# A nanobody against the addiction module toxin RelE

Target, RelE: MRVEYDPDFLKQLKKLDVRIRNRFKKVIIIFSKDPNNSVLNNHKLKDEWVGYRSIDVTNDYRAIYEEVKVGNETFAYFSAFGTHEELYSSIN

Starting nanobody (both chains are numbered sequentially): QVQLVESGGGLVQAGGSLRLSCAASGFTIIFQPMYWYRQAPGKEREWVAAITFSGDEIEYADSVKGRFTISRDNAKNTVYLQMNSLKPEDTAVYYCYVNKQNKYWGQGTQVTVSA

Co-folded model of the target and the binder:
């Protein structure tokens, strides 16, 4: 799975502790080889995030992406990075 | 700077049609889901439709399914909502929305459907 990043996603990631950034780097390697790997907890989102998918980065950090299809190619476009509370607070 | 600007609202009789536009700037619409919401007076904002880049997931609220069509024009960086068979209960301010690292709302466009 080829990956691309929204500029604001990258800005958010740069603000975080180096340990979180390093964990994301490890997670994205797993994701690129097999986005369905069970450790990722990859699932479709609903409500205000409908059309997006989520993968786990740490116990509480998530990365939010959309699958983008161009011809016969699919890539992942990562749009948001944050904790479960930061990303899903409006769901409560 | 992300901005969303809605247009195309107005007054229409029941059974009529309108096409709303949402012009986006500061990002490209083709890489994430785009949404329409609406808010009637005295009510909470409610989801109306969503479109993904792939077109594999176009979704509608049950109340508008079969009457409304969401679409996009990538060259114009614009999302549309074609509203057909309009009913008085469709009267609301319609908002374009993108949910990314931050949440971005347009200013809204008024749709009024008279009996």
């Amino acid at each position: 799975m080829r990956v691309e990043y929204d500029p604001d996603f990258l800005k958010q990631l740069k603000k975080l502790d180096v340990r979180i950034r390093n964990r994301f780097k490890k997670v994205i390697i797993i994701f690129s080889k097999d986005p369905n790997n069970s450790v990722l907890n990859n699932h479709k989102l609903k409500d205000e995030w409908v059309g997006y998918r989520s993968i786990d980065v740490t116990n509480d950090y998530r990365a939010i992406y959309e699958e983008v299809k161009v011809g016969n190619e699919t890539f992942a476009y990562f749009s948001a990075f944050g904790t479960h509370e930061e990303l899903y607070s409006s769901i409560n | 700077q992300v901005q969303l600007v809605e247009s195309g609202g107005g007054l229409v009789q029941a059974g009529g049609s309108l096409r709303l536009s949402c012009a986006a700037s500061g990002f490209t619409i083709i890489f994430q889901p785009m949404y329409w919401y609406r808010q009637a007076p005295g009510k909470e904002r409610e989801w109306v439709a969503a479109i993904t880049f792939s077109g594999d997931e176009i979704e509608y609220a049950d109340s508008v399914k079969g009457r409304f069509t969401i679409s996009r024009d990538n060259a114009k960086n614009t999302v549309y909502l074609q509203m057909n068979s309009l009913k008085p209960e469709d009267t609301a301010v319609y908002y374009c929305y993108v949910n990314k690292q931050n949440k971005y709302w347009g200013q809204g466009t008024q749709v009024t459907v008279s009996a």

All structures and binding outcomes described here came from computation, and none was measured.

## CDR2 and CDR3

The first trial made the mutation Phe53→Tyr in the nanobody's CDR2. The phenylalanine lay against the target's Val68 and Val70, with its backbone hydrogen-bonded to Glu66. The mutant was predicted to bind better and became the template, the design on which further mutations were made. Tyr53 packed against the target's Glu66 and Val68 and hydrogen-bonded to the backbone of Lys69. Adding a polar group while keeping the ring probably suited this strand, although the bond to Lys69 did not persist in later models.

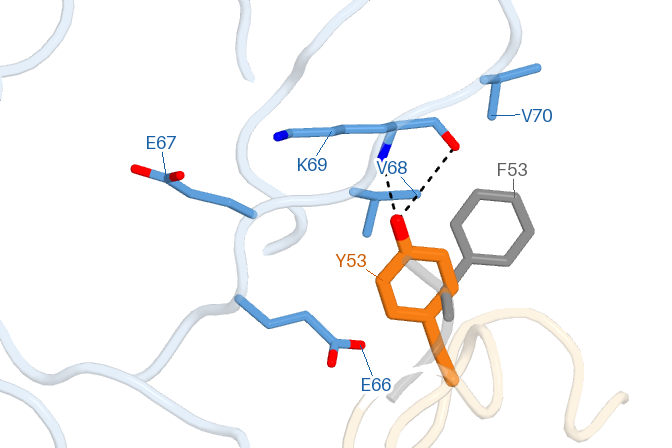
Phe53→Tyr beside target residues Glu66 to Val70, with the old side chain gray, the new one orange and the target's residues blue. Throughout, dashed lines are the polar contacts of just the one model drawn; the text counts only contacts that most of the models share.

Trial 2 combined Gly55→Ser with Asn99→Arg. Gly55 had no steady contact, while Asn99, in CDR3, touched the target's Trp49 and hydrogen-bonded to the Glu48 backbone and, through its own backbone, to Tyr52. This pair was predicted to bind better, and both mutations entered the template. Arg99 kept the Trp49 and Tyr52 contacts, formed a salt bridge with Glu48 and reached the target's Leu87 backbone. Ser55 found no steady partner, so the long, positive arginine was the likelier contributor, though it was not tested alone.

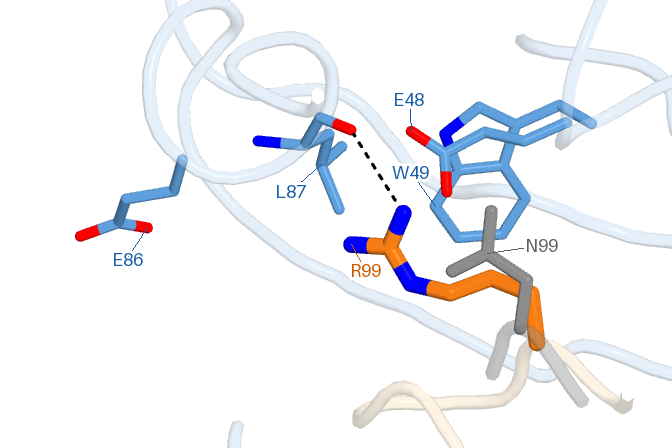
Asn99→Arg among the target's Glu48, Trp49, Glu86 and Leu87.

Next came Ser55→Leu, at that same uncontacted CDR2 position. Predicted binding was about the same, and the serine stayed. Leucine made no steady contact either, suggesting that a larger, greasy side chain had nothing to bury itself against there.

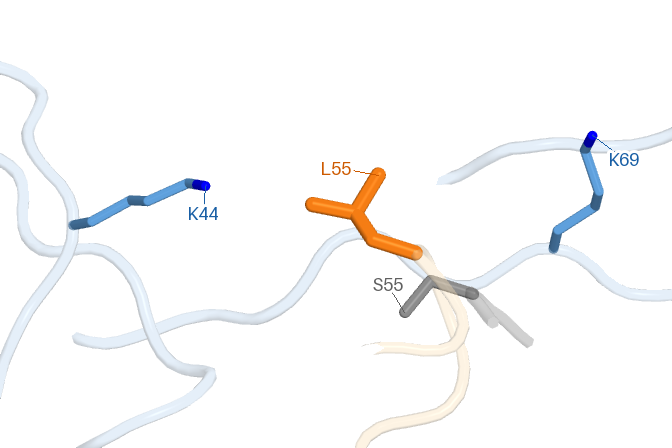
Ser55→Leu, shown with the target's Lys44 and Lys69.

In trial 4, Tyr53→Asp and Arg99→Tyr replaced the ring resting on the target's Val68 and the arginine paired with its Glu48. The variant was predicted to bind far worse and was dropped. No reliable pose emerged, so its contacts could not be read. Placing a carboxylate near the target's Val68 and Glu66, or removing the positive charge beside Glu48, could each have been costly.

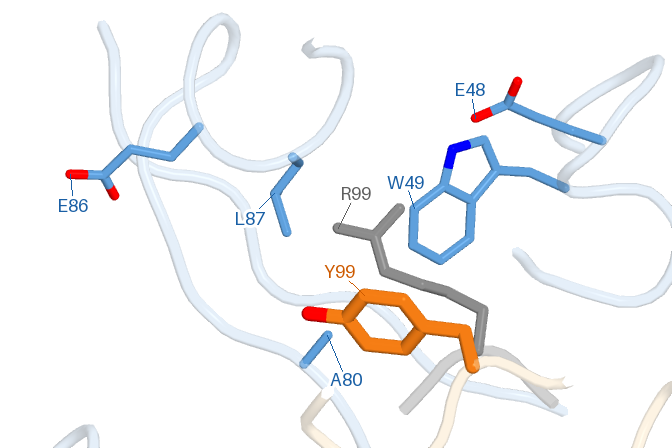
Arg99→Tyr, shown with the target's Glu48, Trp49, Ala80, Glu86 and Leu87.

## Contacts with the target's Glu48 loop and Val68 strand

Trial 5 tested Tyr35→Arg in CDR1. The tyrosine packed against the target's Val50 and hydrogen-bonded to the backbone of Glu48 and Val50. With arginine the nanobody was predicted to bind far worse, so Tyr35 remained. Arg35 touched Glu48 and bonded to the backbone of the target's Asp47 and Glu48, but it lost Val50 and formed no salt bridge. The site apparently needed the ring's fit against Val50 more than a charge near acidic residues.

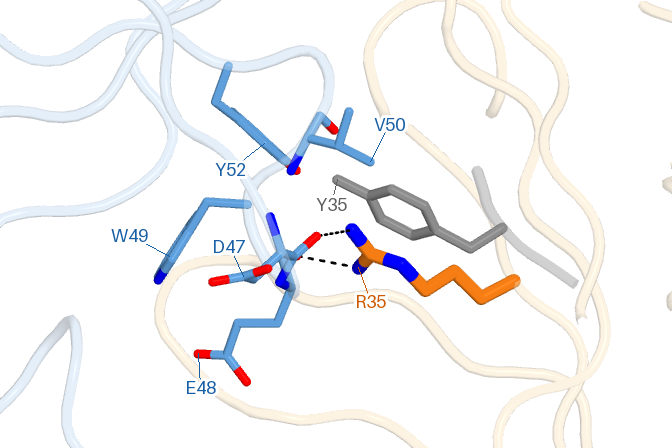
Tyr35→Arg beside the target's Asp47, Glu48, Trp49, Val50 and Tyr52.

Trial 6 paired Tyr53→Phe with Ser54→Tyr. In the template, Tyr53 leaned on the target's Val68, and Ser54 on Val68 and Lys69. The combination was predicted to bind far worse and was set aside. Tyr54 spread across the target's Val68, Lys69 and Val70, while Phe53 only grazed Glu66. The new ring may have pushed its neighbor off the strand, though undoing the first trial's mutation could also have contributed.

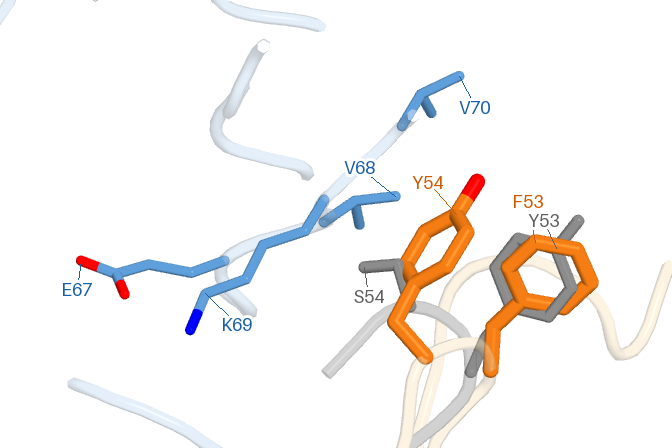
Ser54→Tyr and Tyr53→Phe along the target's Glu67 to Val70.

## CDR1 and the surface around the target's Tyr77

Thr28→Ser and Gln32→Asn came together in trial 7. Thr28 had no steady partner, whereas Gln32 packed on the target's Tyr52 and bonded through its backbone to Glu66. The result was predicted to bind better, and both mutations were carried forward. Ser28 also lacked a steady contact, but Asn32 hydrogen-bonded to the target's Tyr52 and Ser79. The shorter amide may have fitted those polar groups more neatly, although the trial could not divide the credit.

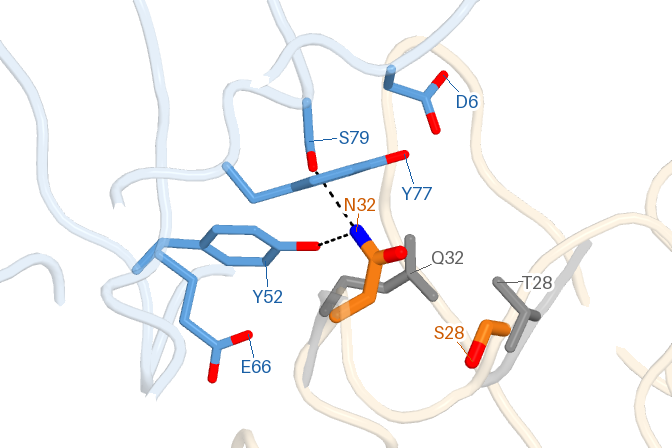
Gln32→Asn and Thr28→Ser, with the target's Asp6, Tyr52, Glu66, Tyr77 and Ser79.

Trial 8 introduced Ile29→Asn, where the isoleucine had no steady hold on RelE. This design was predicted to bind better and took over as the template. Asn29 packed against the target's Tyr77 and hydrogen-bonded to it. Elsewhere, the nanobody's Asp56 gained a salt bridge with the target's Lys69, and its Glu59 touched Val50. The benefit may therefore have come from a broader adjustment of the pose as well as from the amide's new partner.

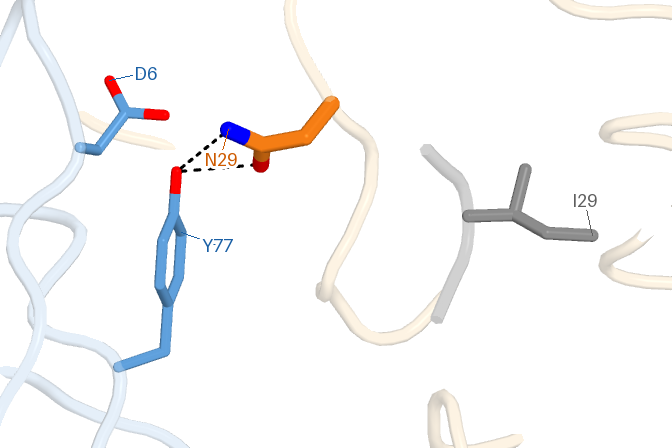
Ile29→Asn near the target's Asp6 and Tyr77, with the old binder laid onto the new pose.

In trial 9, Lys100→Ile removed a CDR3 salt bridge to the target's Asp6. The mutant was predicted to bind worse, and the lysine was kept. Ile100 packed against the target's Asp6 and Ser79, while the nanobody's Asn29 lost Tyr77. A hydrocarbon side chain was probably a poor neighbor for a carboxylate that had previously had a polar partner.

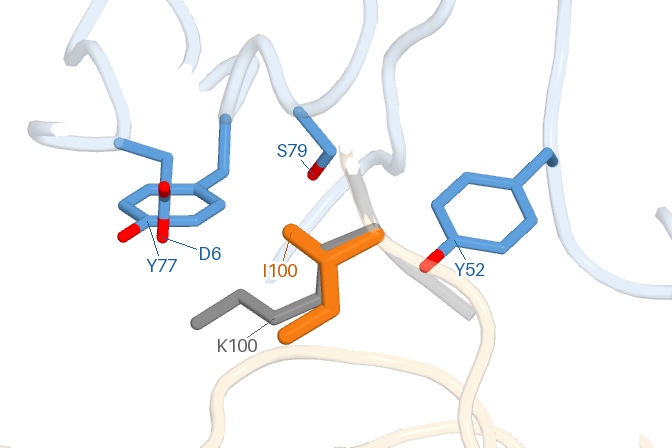
Lys100→Ile with the target's Asp6, Tyr52, Tyr77 and Ser79.

Phe31→Tyr, in trial 10, altered the CDR1 ring lying on the target's Val68, Phe75 and Tyr77. Predicted binding hardly moved, and the template stood. Tyr31 covered the same hydrophobic patch, and its hydroxyl made no hydrogen bond to RelE, so it seemed to be accommodated without adding anything.

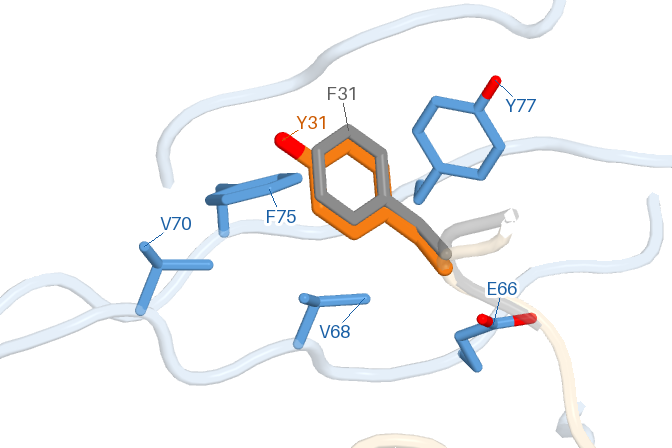
Phe31→Tyr near the target's Glu66, Val68, Val70, Phe75 and Tyr77.

## The neighborhoods of the target's Tyr52 and Asp6

Trial 11 joined Asn32→Gln to Pro33→Ala. Asn32 had been bonded to the target's Tyr52 and Ser79, and Pro33 sat against Gly51, Tyr52 and Glu66. The pair was predicted to bind about as well as the template and was not adopted. Gln32 merely brushed the target, but Ala33 packed on Tyr52 and formed backbone hydrogen bonds with Tyr52 and Glu66. Unlike proline, alanine has a backbone NH to donate, which may have helped offset the lost contacts.

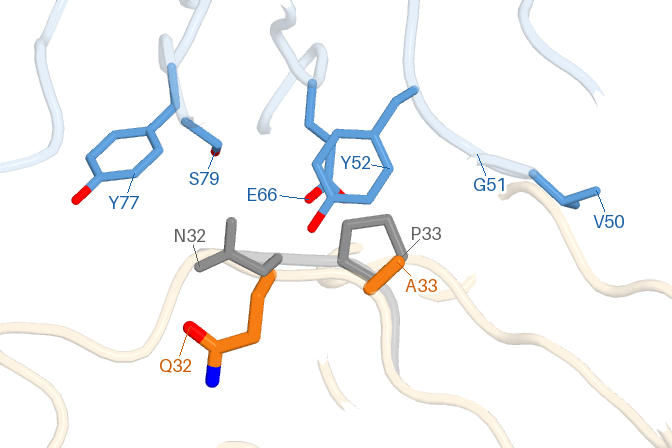
Pro33→Ala and Asn32→Gln, with the target's Val50, Gly51, Tyr52, Glu66, Tyr77 and Ser79.

In trial 12, Asn29→Thr and Lys100→Asn changed the partners of the target's Tyr77 and Asp6, respectively. There was no appreciable change in predicted binding, and neither mutation was kept. Thr29 had no steady contact, while Asn100 hydrogen-bonded to the target's Asp6 and Asp8 and touched Ser79. Set beside the isoleucine result, this suggested that a neutral hydrogen-bond donor could serve at position 100. The Asn29 contact also appeared dispensable, at least in this combination.

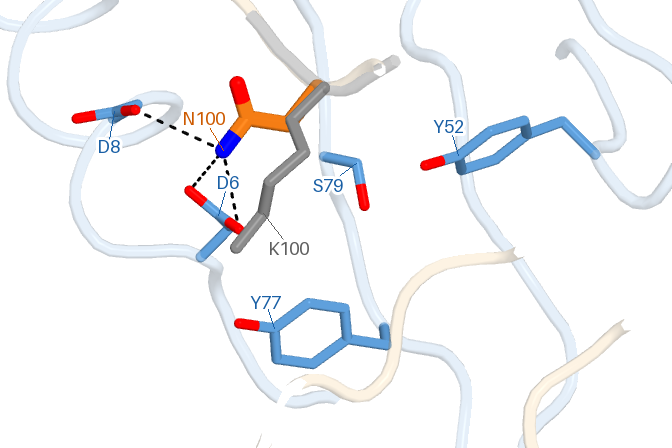
Lys100→Asn with the target's Asp6, Asp8, Tyr52, Tyr77 and Ser79.

Trial 13 took Pro33→Ala alone, again replacing the ring against the target's Gly51, Tyr52 and Glu66. It was predicted to bind much as the template did, so proline stayed. Ala33 repeated its backbone bonds to the target's Tyr52 and Glu66, and the nanobody's Asn32 lost its bonds to Tyr52 and Ser79. This looked like an even trade, and with alanine at 33, the choice of asparagine or glutamine at 32 seemed to matter little.

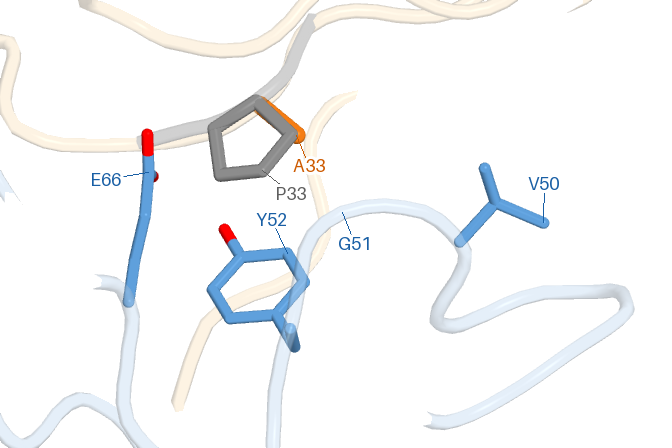
Pro33→Ala beside the target's Val50, Gly51, Tyr52 and Glu66.

## Across the three CDRs

Trial 14 combined Ser28→Thr with Arg99→Tyr. Ser28 only skimmed the target's Pro7, while Arg99 paired with Glu48 and contacted Trp49 and Tyr52. This variant was predicted to bind far worse and was discarded. Thr28 skimmed Pro7 just as serine had. Tyr99 packed on the target's Trp49, Tyr52 and Ala80, but the salt bridge was gone, as was the bond from the nanobody's Tyr35 to the Glu48 backbone. Loss of the hold on Glu48 was the likeliest explanation, though the threonine could not be excluded.

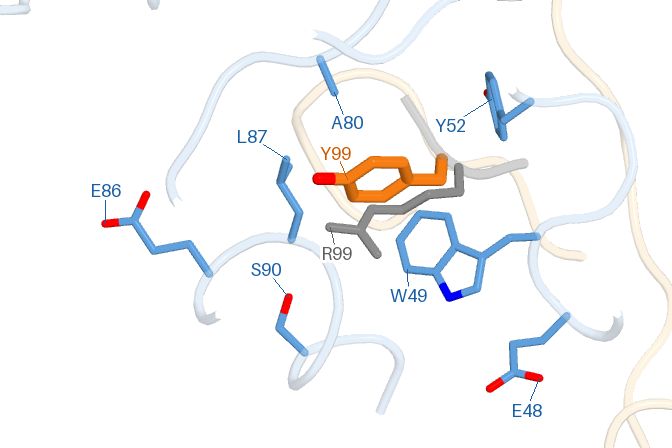
Arg99→Tyr among the target's Glu48, Trp49, Tyr52, Ala80, Glu86, Leu87 and Ser90.

Pro33→Gly and Tyr53→Asn, in trial 15, shrank the residues that packed against the target's Gly51, Tyr52 and Glu66 and against its Val68, respectively. The design was predicted to bind far worse than the template, which was retained. Gly33 scarcely reached the target, and Asn53 bonded to Glu66 but left Val68. The nanobody's Asn32 also lost its hydrogen bonds. Reduced packing at either site, or glycine's flexibility, might have been responsible.

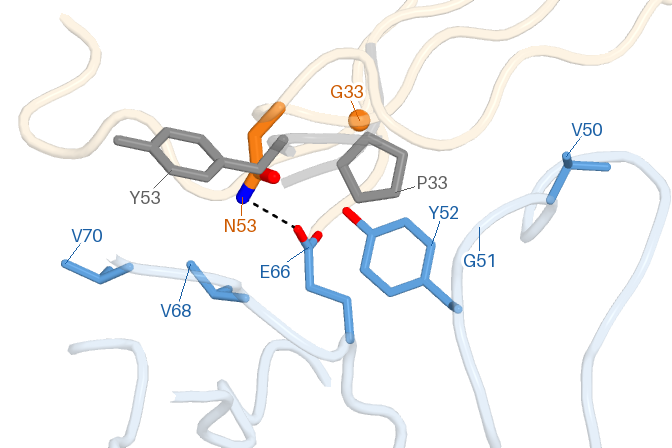
Pro33→Gly and Tyr53→Asn, with the target's Val50, Gly51, Tyr52, Glu66, Val68 and Val70.

Trial 16 made Phe31→Ile and Glu57→Gly. Phe31 covered the target's Val68, Phe75 and Tyr77, whereas Glu57 had only glancing contact with Lys44, Val50 and Gly51. Predicted binding stayed about level, and the template was unchanged. Ile31 touched only Tyr77, Gly57 had no steady partner, and the nanobody's Asn29 came away from Tyr77. The contacts did not explain why these losses cost so little.

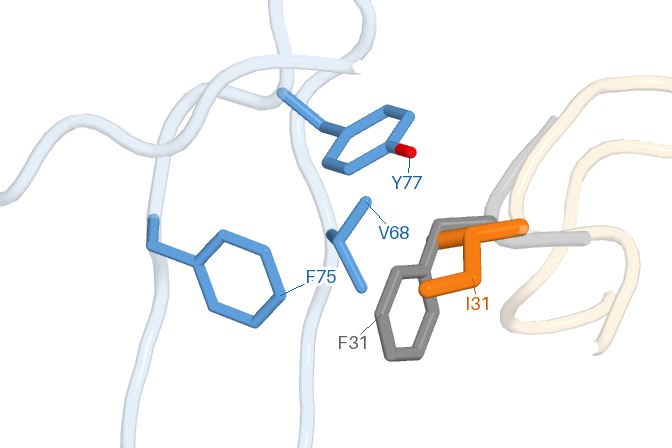
Phe31→Ile against the target's Val68, Phe75 and Tyr77.

In trial 17, Pro33→Lys accompanied Asp56→Ser. The proline sat on the target's Gly51, Tyr52 and Glu66, and the aspartate formed a salt bridge with Lys69. Together the mutations gave a nanobody predicted to bind far worse, and neither was kept. Lys33 lay along the target's Val50, Gly51 and Tyr52 and bonded to the Val50 backbone, without pairing with Glu66. Ser56 only packed against Lys69, and the nanobody's Asn32 and Ser54 lost hydrogen bonds. A long, charged side chain in a snug site, the missing salt bridge, or both could have accounted for this.

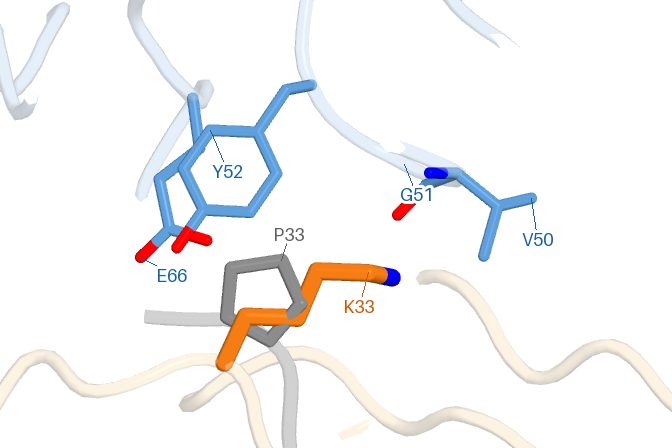
Pro33→Lys beside the target's Val50, Gly51, Tyr52 and Glu66.

Trial 18 paired Asn32→Tyr with Arg99→Asp, replacing the amide bonded to the target's Tyr52 and Ser79 and the arginine bridged to its Glu48. This design was predicted to bind far worse and was not taken up. It yielded no trustworthy pose. Aspartate could have repelled the target's Glu48, and tyrosine could have crowded position 32, but these effects could not be separated.

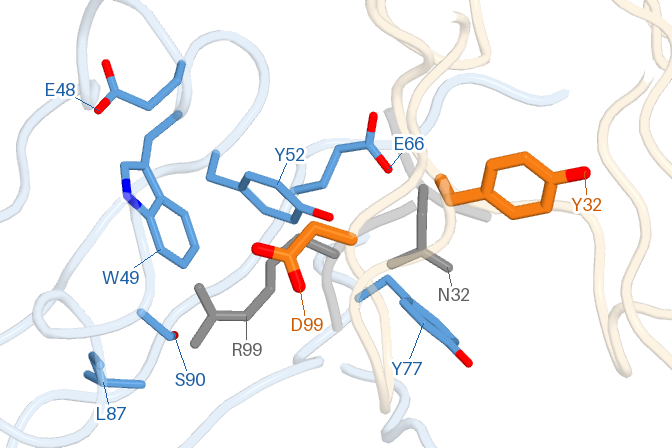
Arg99→Asp and Asn32→Tyr, with the target's Glu48, Trp49, Tyr52, Glu66, Tyr77, Leu87 and Ser90.

## The overall interface

The best design was the template from trial 8, carrying Thr28→Ser, Ile29→Asn, Gln32→Asn, Phe53→Tyr, Gly55→Ser and Asn99→Arg. It was predicted to bind far better than the starting nanobody, with a confidently modelled interface.

Final nanobody: QVQLVESGGGLVQAGGSLRLSCAASGFSNIFNPMYWYRQAPGKEREWVAAITYSSDEIEYADSVKGRFTISRDNAKNTVYLQMNSLKPEDTAVYYCYVRKQNKYWGQGTQVTVSA

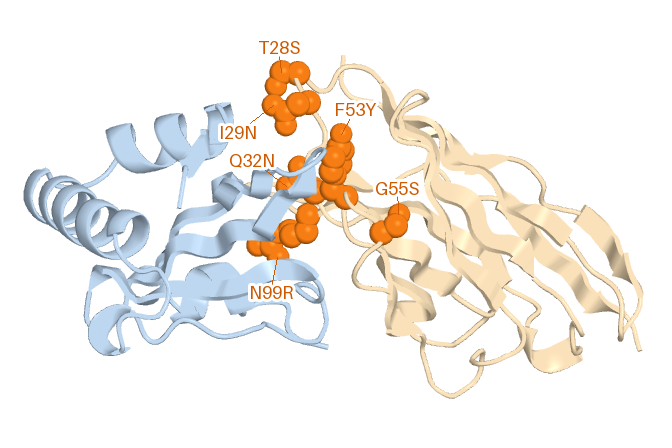
The whole final complex, with the target pale blue, the binder pale orange and side chains that differ from the start as orange spheres.

The predictions favored a firm hold on the target's Glu48 to Tyr52 stretch, with tyrosine at nanobody position 35, arginine at 99 and a compact proline or alanine at 33. Along the target's Glu66 to Lys69 strand, they favored tyrosine at 53, with Ser54 and Asp56 beside it. Position 100 suited a hydrogen-bond donor, lysine or asparagine, facing the target's Asp6. The nanobody's Gln101 gripped the target's Ser79 to Phe81 strand but was never varied.

Asparagines at 29 and 32 belonged to the favored design, although their hydrogen bonds were not indispensable. Position 31 tolerated phenylalanine, tyrosine or isoleucine on the target's hydrophobic patch, and positions 55 and 57 appeared permissive.

The clearest things to avoid, according to the predictions, were arginine at 35 and isoleucine at 100. Tyrosine or aspartate at 99, aspartate or asparagine at 53, glycine or lysine at 33, tyrosine at 32 or 54, and serine at 56 also appeared in designs predicted to bind far worse, but only alongside another mutation, so their individual costs remained uncertain.